# Designing a nanobody against a DUF2969 domain-containing protein

Target sequence: MAKKDKKIEVNVKDIERRHQPVQQVFIGKRLIGEVLADGNRFKALLTADESEFYVRSQEEGLEVVLQQYHLHQG

Starting nanobody: QVQLVQSGGGLVQAGGSLRLSCAASVRFDDISRFGWYRQAPGKQRELVADISRFGRAYYADSGKGRFTISRDNAKNTVYLQMNRLKPEDTAVYYCHAESLNIDGSEAWGQGTQVTVSS

Predicted starting complex, target first:
Amino acid sequence: MAKKDKKIEVNVKDIERRHQPVQQVFIGKRLIGEVLADGNRFKALLTADESEFYVRSQEEGLEVVLQQYHLHQG
Amino acid sequence: QVQLVQSGGGLVQAGGSLRLSCAASVRFDDISRFGWYRQAPGKQRELVADISRFGRAYYADSGKGRFTISRDNAKNTVYLQMNRLKPEDTAVYYCHAESLNIDGSEAWGQGTQVTVSS
Repeated sequence: MAKKDKKIEVNVKDIERRHQPVQQVFIGKRLIGEVLADGNRFKALLTADESEFYVRSQEEGLEVVLQQYHLHQG
Repeated sequence: QVQLVQSGGGLVQAGGSLRLSCAASVRFDDISRFGWYRQAPGKQRELVADISRFGRAYYADSGKGRFTISRDNAKNTVYLQMNRLKPEDTAVYYCHAESLNIDGSEAWGQGTQVTVSS
């Protein structure tokens, strides 16, 4: 993170769905996206419109969720 | 706290149909995903179907092609239509909701018995 932005509280909660791990990503207390297992890879799922992005790791998925969230801030 | 109230269920002959209903105490805007689970005696609770905020549905193999999950946002209600029922579908069925709020918890309905006789 090279640029200084407004302070944003990012919270992550790990749950299980369909016997697979799911990482839920929150800004403040509101869910903004999830990172789900997808075979040997992962999928980032956006809460706002359920767009899907295929990624190689949970860390990459989190980055995508945050990037897409910021892009949709009007 | 989300409250889920189930209705429907009962005794039906094999080949019959039932529709389960689950009404939520809060607007669906605060719920990220609804699901239907079932638990037969001596077995673990298993997912039957779930549905996202935008209506994307997933079906477990056990009911695929026979069961349909749907939602009515105006009534804050999710449904499970079960067709061509088999004795193997006999179980207690539970509705489930996941919250959009980190402080919210998942919620479970009270359960309803479905019994399919041969």

The site on this DUF2969 domain-containing protein spans strands and loops. The target offers basic side chains (Arg17, Arg18, Lys29, Arg30), hydrophobic ones (Phe26, Leu31) and an acidic stretch (Asp49, Glu50, Glu52). All structures and binding effects here are computed, not measured.

Numbering is sequential along each chain, not by an antibody scheme. Residues belong to the binder unless marked as the target's. Each candidate is made from, and compared with, the reference: the best design so far.

## Around target Leu31 and its neighbors

What follows from mutating aspartate 30 to isoleucine and serine 32 to glycine (CDR1), tyrosine 58 to serine (CDR2), and asparagine 101 to isoleucine (CDR3)?

Prediction: The modelled interaction gets weaker, so the starting design remains the reference. The salt bridge from Asp30 to target Arg30 disappears, as does most of Tyr58's packing against target Arg18. Ile101 now rests against target Arg30, apparently too little compensation.

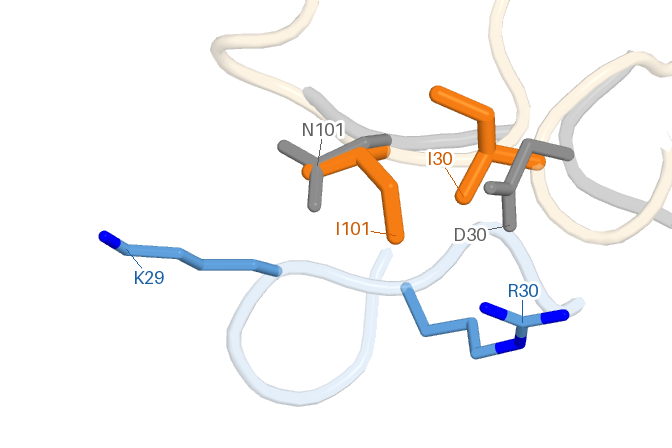
Asparagine 101 to isoleucine and aspartate 30 to isoleucine, with old side chains gray, new ones orange, and target Lys29 and Arg30 blue. In every panel, a dashed line is a polar contact in that particular model; the text follows the consensus of the predictions, so the two can differ.

What if the only mutation is serine 32 to leucine?

Prediction: This is computed to be favorable, and Leu32 enters the reference. Serine only grazes target Leu31, whereas leucine packs against it. Burying two hydrophobic side chains together probably supplies the gain.

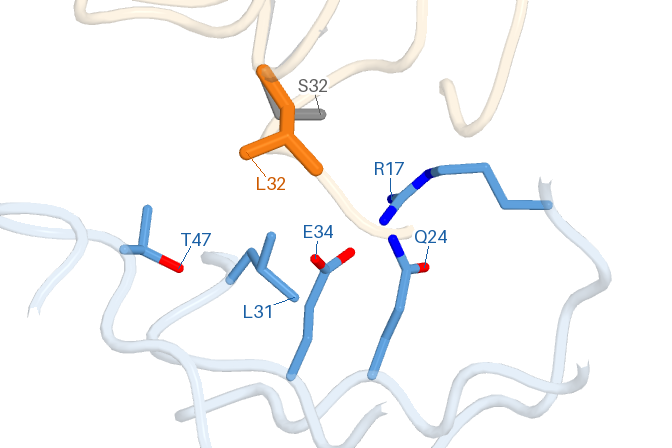
Serine 32 to leucine, with target Gln24, Leu31 and Thr47.

How does a candidate fare with aspartate 30 to asparagine, serine 52 to glycine (CDR2), leucine 100 to glycine (CDR3) and asparagine 101 to glutamine?

Prediction: Its modelled interaction is much weaker. Gly100 loses leucine's packing against target Arg30 and Leu31, along with the backbone hydrogen bond to the latter. Also gone are the salt bridge to target Arg30 and bonds from Ser52, Phe54 and Arg56 to target Glu50. No single mutation can take the blame.

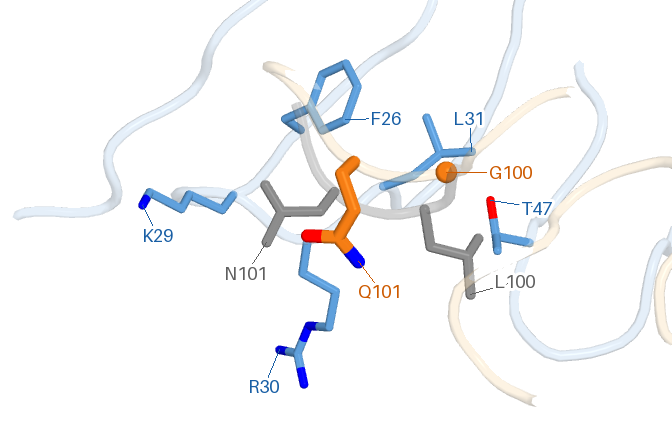
Leucine 100 to glycine and asparagine 101 to glutamine, with target Phe26, Lys29, Arg30 and Leu31.

## The target's loops and adjoining strands

What does arginine 53 to leucine do in CDR2?

Prediction: It is computed to be highly unfavorable. Arg53 hydrogen-bonds to the backbone of target Thr47 and, through its own backbone, to target Glu50. Leucine makes neither bond. Its side chain has no hydrogen-bond donor, so the loop may lose an anchor.

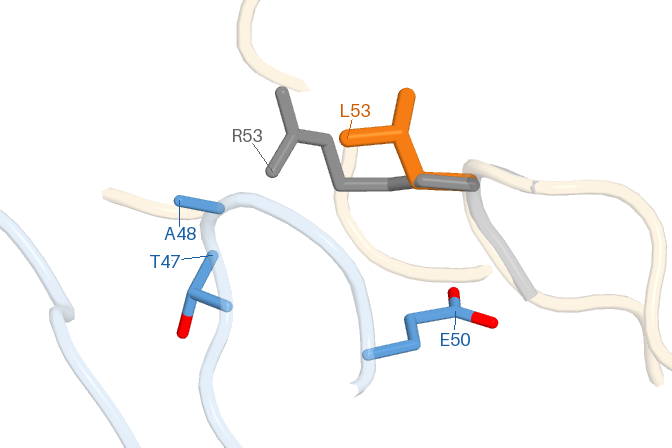
Arginine 53 to leucine, with target Thr47, Ala48 and Glu50.

And isoleucine 102 to glutamine, in CDR3?

Prediction: The modelled interaction weakens. Glutamine keeps the packing against target Phe26 and Lys29 and the backbone bond to the latter, but no longer packs against target Asn11. A polar amide may suit the aromatic surface less well than a hydrocarbon does.

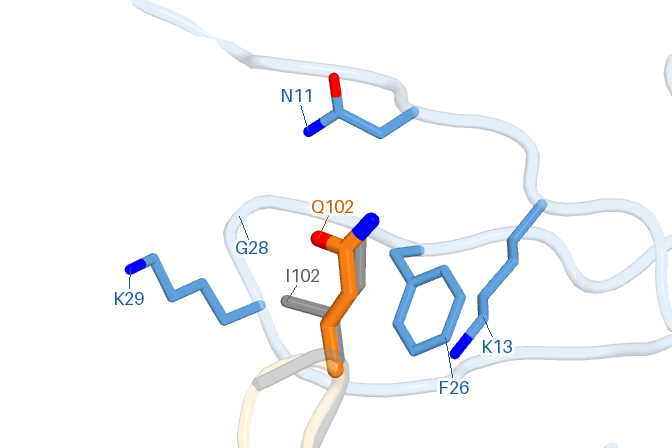
Isoleucine 102 to glutamine, with target Asn11, Phe26 and Lys29.

What comes of changing leucine 32 to isoleucine?

Prediction: The swap is computed to be unfavorable, and Leu32 stays. Both isomers pack against target Leu31, but with isoleucine the backbones of Arg53 and Phe54 lose their hydrogen bonds to target Glu50. Branching closer to the backbone may nudge CDR2, suggesting that shape matters alongside hydrophobicity.

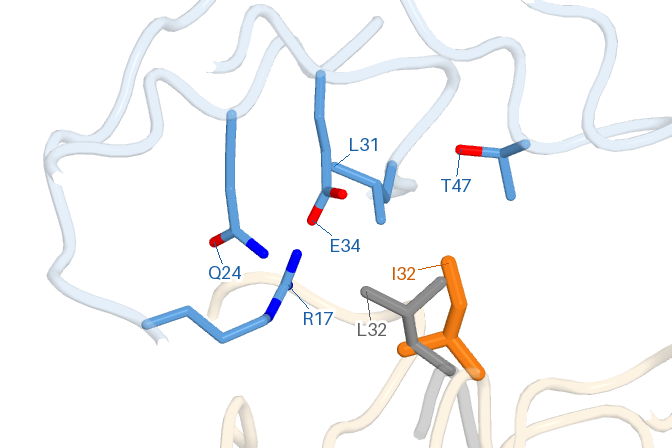
Leucine 32 to isoleucine, with target Gln24, Leu31 and Thr47.

## Around target Arg17 and Arg18

What happens with leucine 32 to lysine, arginine 53 to phenylalanine, arginine 56 to asparagine (CDR2) and glutamate 98 to threonine (CDR3)?

Prediction: The modelled interaction gets far weaker. The binder cannot be placed reliably, so its new contacts are unknown. The mutations remove Leu32, the Arg53 donor and two salt-bridging residues: Arg56 pairs with target Glu50 and Glu52, and Glu98 with target Arg17.

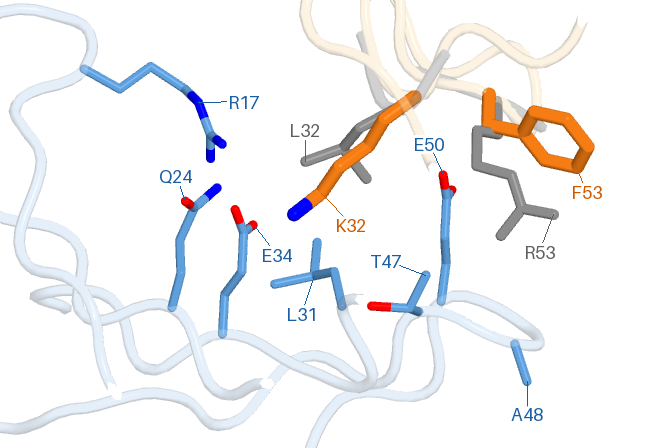
Arginine 53 to phenylalanine and leucine 32 to lysine, overlaid on the reference pose, with target Leu31, Thr47 and Glu50.

How about leucine 32 to valine, arginine 33 to isoleucine (CDR1), glutamate 98 to arginine and leucine 100 to glutamine?

Prediction: Together they are computed to be very unfavorable, and no dependable binding geometry emerges. Plausibly, Arg98 repels target Arg17 where glutamate attracted it, while replacing both leucines leaves target Leu31 poorly covered.

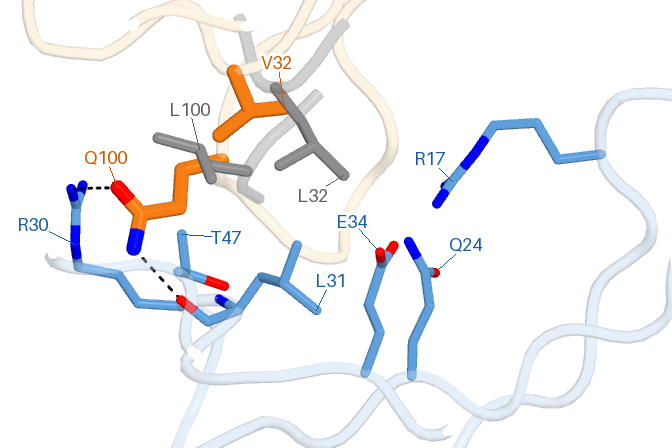
Leucine 100 to glutamine and leucine 32 to valine, with target Arg17, Arg30 and Leu31.

What results from aspartate 30 to glutamate and arginine 33 to isoleucine, plus serine 99 to leucine and serine 105 to proline in CDR3?

Prediction: The modelled interaction gets stronger, and all four join the reference. Ile33 still packs against target Arg17, without holding a positive charge near target Arg17 and Arg18. That relief is a likely explanation, though it is not tested alone. Glu30 lacks Asp30's salt bridge in this model, Leu99 makes no lasting contact, and Pro105 only brushes target Lys13.

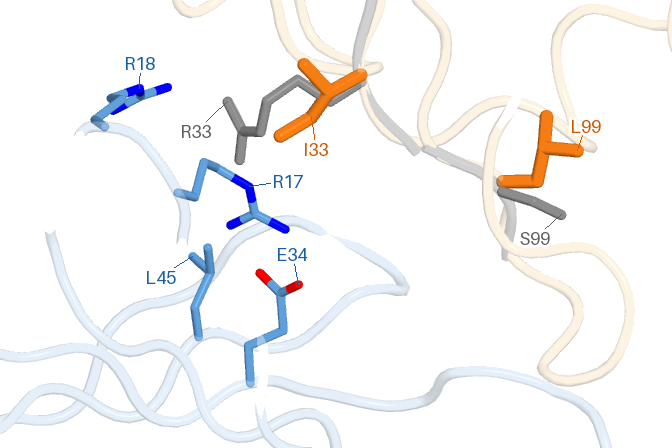
Arginine 33 to isoleucine and serine 99 to leucine, with target Arg17, Arg18 and Glu34.

## CDR2 and the acidic stretch

What is the effect of leucine 32 to isoleucine, arginine 53 to asparagine, arginine 56 to leucine and isoleucine 102 to threonine?

Prediction: A much weaker modelled interaction results, with no trustworthy placement. Leucine cannot reproduce Arg56's salt bridge to target Glu52, and the other three positions have each been sensitive to a single mutation, so several losses may add up.

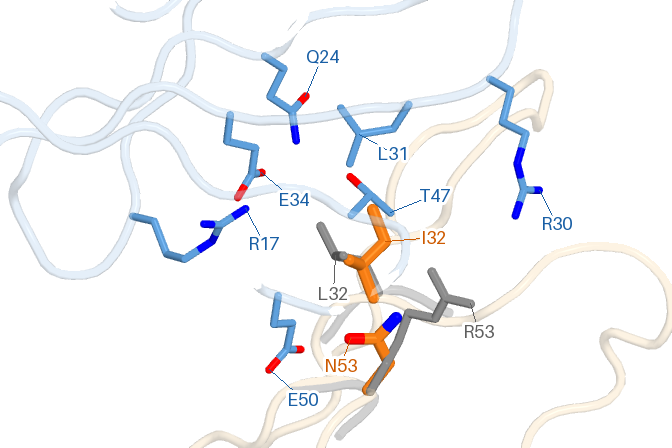
Leucine 32 to isoleucine and arginine 53 to asparagine, overlaid on the reference pose, with target Leu31, Thr47 and Glu50.

Where do arginine 53 to isoleucine, phenylalanine 54 to threonine, tyrosine 58 to histidine and isoleucine 102 to lysine lead?

Prediction: This set is computed to be strongly unfavorable, and the complex is too uncertain to read contacts from. Ile53 lacks arginine's donor groups, and Lys102 would bring positive charge to where isoleucine packs against target Lys29. Either could contribute.

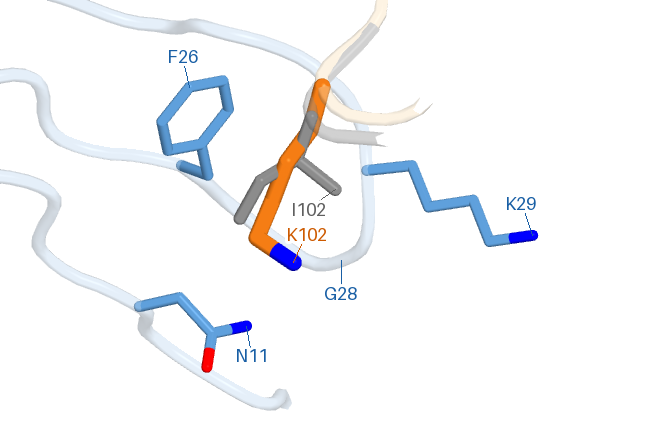
Isoleucine 102 to lysine, with target Asn11, Phe26 and Lys29.

What about phenylalanine 54 to lysine alone?

Prediction: The modelled interaction is essentially unchanged, and the reference keeps Phe54. Lysine gives up packing against target Ala48 but retains it against target Asp49 and Glu50, along with the backbone hydrogen bond. Elsewhere, Leu100 gains contact with target Thr47, and Arg53 no longer lies near target Arg30. The ring seems dispensable, perhaps because a long, positive side chain also suits this acidic stretch.

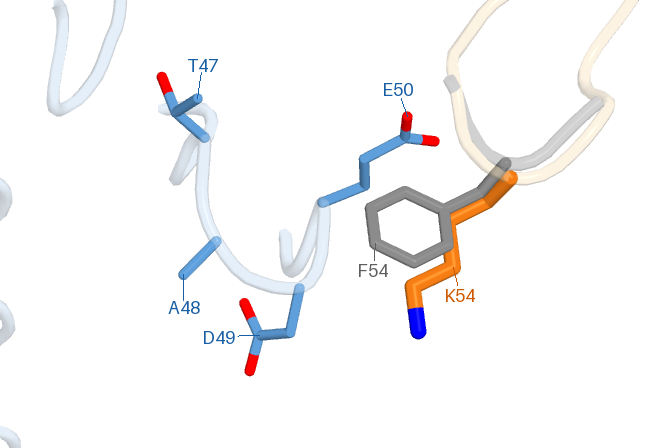
Phenylalanine 54 to lysine, with target Ala48, Asp49 and Glu50.

## Across the three CDRs

How do leucine 32 to serine, isoleucine 33 to lysine, asparagine 101 to serine and proline 105 to serine affect the complex?

Prediction: They make the modelled interaction far weaker. Ser32 loses the packing against target Leu31, and Lys33 returns positive charge beside target Arg17 and Arg18, reversing the likely sources of earlier gains. Phe54's backbone bond to target Glu50 also goes, while the light contacts at 101 and 105 persist.

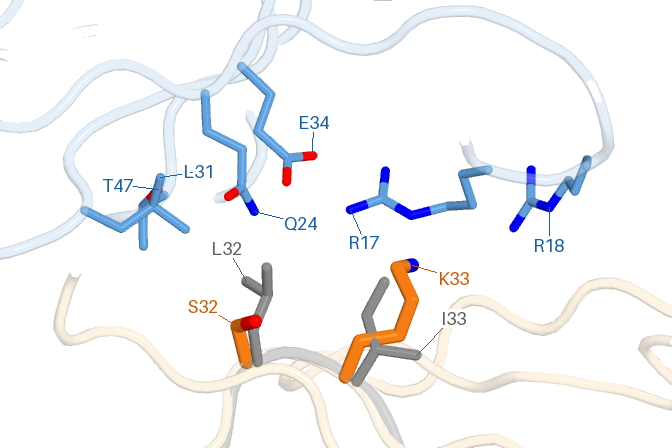
Leucine 32 to serine and isoleucine 33 to lysine, with target Arg17, Arg18 and Leu31.

What if a candidate combines phenylalanine 54 to asparagine, tyrosine 58 to tryptophan, glutamate 98 to tryptophan and leucine 100 to tyrosine?

Prediction: The combination is computed to be very unfavorable. Asn54 and Trp58 still engage target Glu50 and Arg18, respectively. Trp98 finds new packing against target Ile15 and Gln24, and Tyr100 against target Ile32, Thr47 and Ala48. However, the salt bridge to target Arg17 and the backbone bond to target Leu31 vanish. Added bulk appears a poor substitute for these specific pairings.

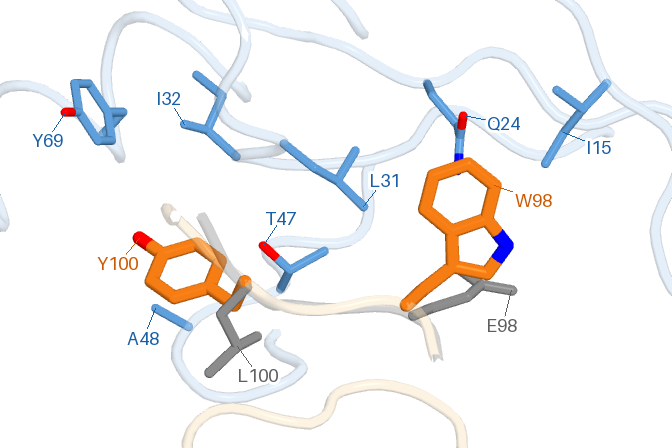
Leucine 100 to tyrosine and glutamate 98 to tryptophan, with the reference overlaid on the candidate's pose beside target Ile15, Gln24 and Leu31.

What follows from phenylalanine 28 to leucine and phenylalanine 34 to isoleucine in CDR1, with arginine 56 to lysine and alanine 57 to threonine in CDR2? Before that comes a separate candidate: how do arginine 53 to alanine, arginine 56 to lysine, tyrosine 58 to glutamate and aspartate 103 to tryptophan (CDR3) fare?

Prediction: For the candidate with Ala53, the modelled interaction is much weaker, and its geometry is unresolved. Alanine cannot make Arg53's bond to target Thr47, and tryptophan cannot make Asp103's salt bridge to target Lys29. The Tyr58 ring that lay against target Arg18 is gone too.

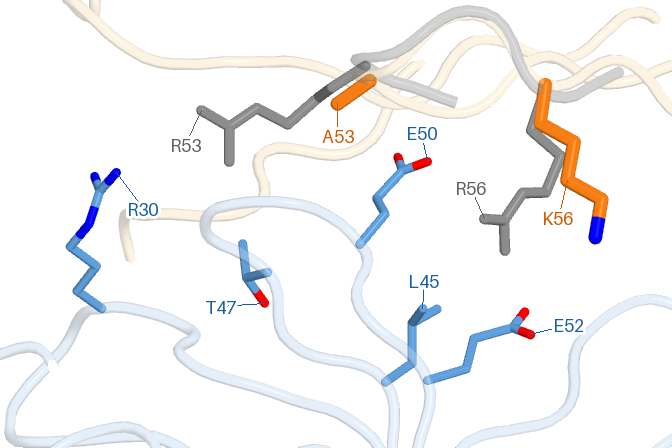
Arginine 56 to lysine and arginine 53 to alanine, overlaid on the reference pose, with target Thr47, Glu50 and Glu52.

Now, what of phenylalanine 28 to leucine, phenylalanine 34 to isoleucine, arginine 56 to lysine and alanine 57 to threonine?

Prediction: These are computed to be favorable and are carried forward. Lys56 keeps the salt bridge to target Glu52 and adds a hydrogen bond to the backbone of target Glu50. The other three positions have no stable target contact before or after, so contacts cannot reveal their role, and Lys56 cannot take sole credit.

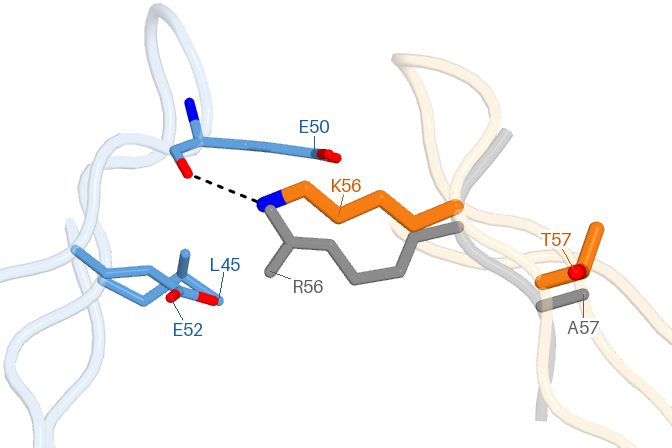
Arginine 56 to lysine and alanine 57 to threonine, with target Leu45, Glu50 and Glu52.

## The whole interface

That candidate is the best overall: QVQLVQSGGGLVQAGGSLRLSCAASVRLDEILIIGWYRQAPGKQRELVADISRFGKTYYADSGKGRFTISRDNAKNTVYLQMNRLKPEDTAVYYCHAELLNIDGPEAWGQGTQVTVSS

Its modelled interaction is far stronger than the starting design's, and its interface is predicted with confidence. It carries Leu28, Glu30, Leu32, Ile33, Ile34, Lys56, Thr57, Leu99 and Pro105. In this model, Glu30 does form a salt bridge with target Arg30.

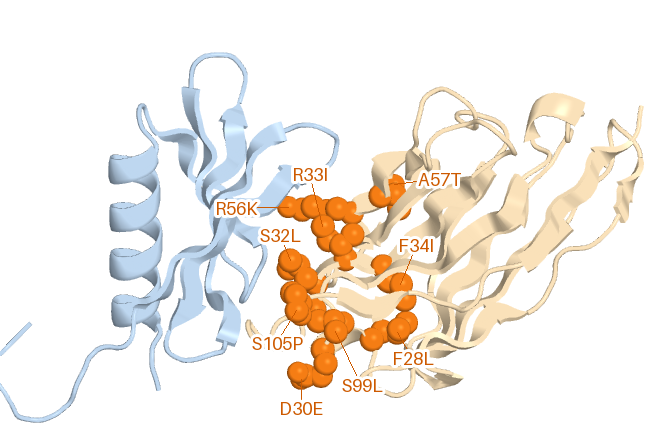
The final complex, with the target pale blue, the binder pale orange, and side chains that differ from the start as orange spheres.

The predictions favor hydrophobic side chains over the target's hydrophobic patch: leucines at 32 and 100 against target Leu31, and isoleucine at 102 against target Phe26, with CDR3 hydrogen-bonded to the target backbone. In CDR2, they favor arginine at 53 to reach target Thr47, serine at 52 and a positive residue at 56 for the acidic stretch. Position 54 accepts phenylalanine or lysine.

Toward the target's basic residues, the favored design presents acids at 30, 50, 98 and 103, and uncharged packing from Ile33, framework Leu47 and Tyr58. Only positions 32, 53, 54 and 102 are tested singly, so the other preferences are less certain.

The predictions argue against serine or isoleucine at 32, replacing Arg53, and polar residues at 102. More tentatively, they discourage positive charge near target Arg17 and Arg18, and trading salt bridges or backbone bonds for aromatic bulk.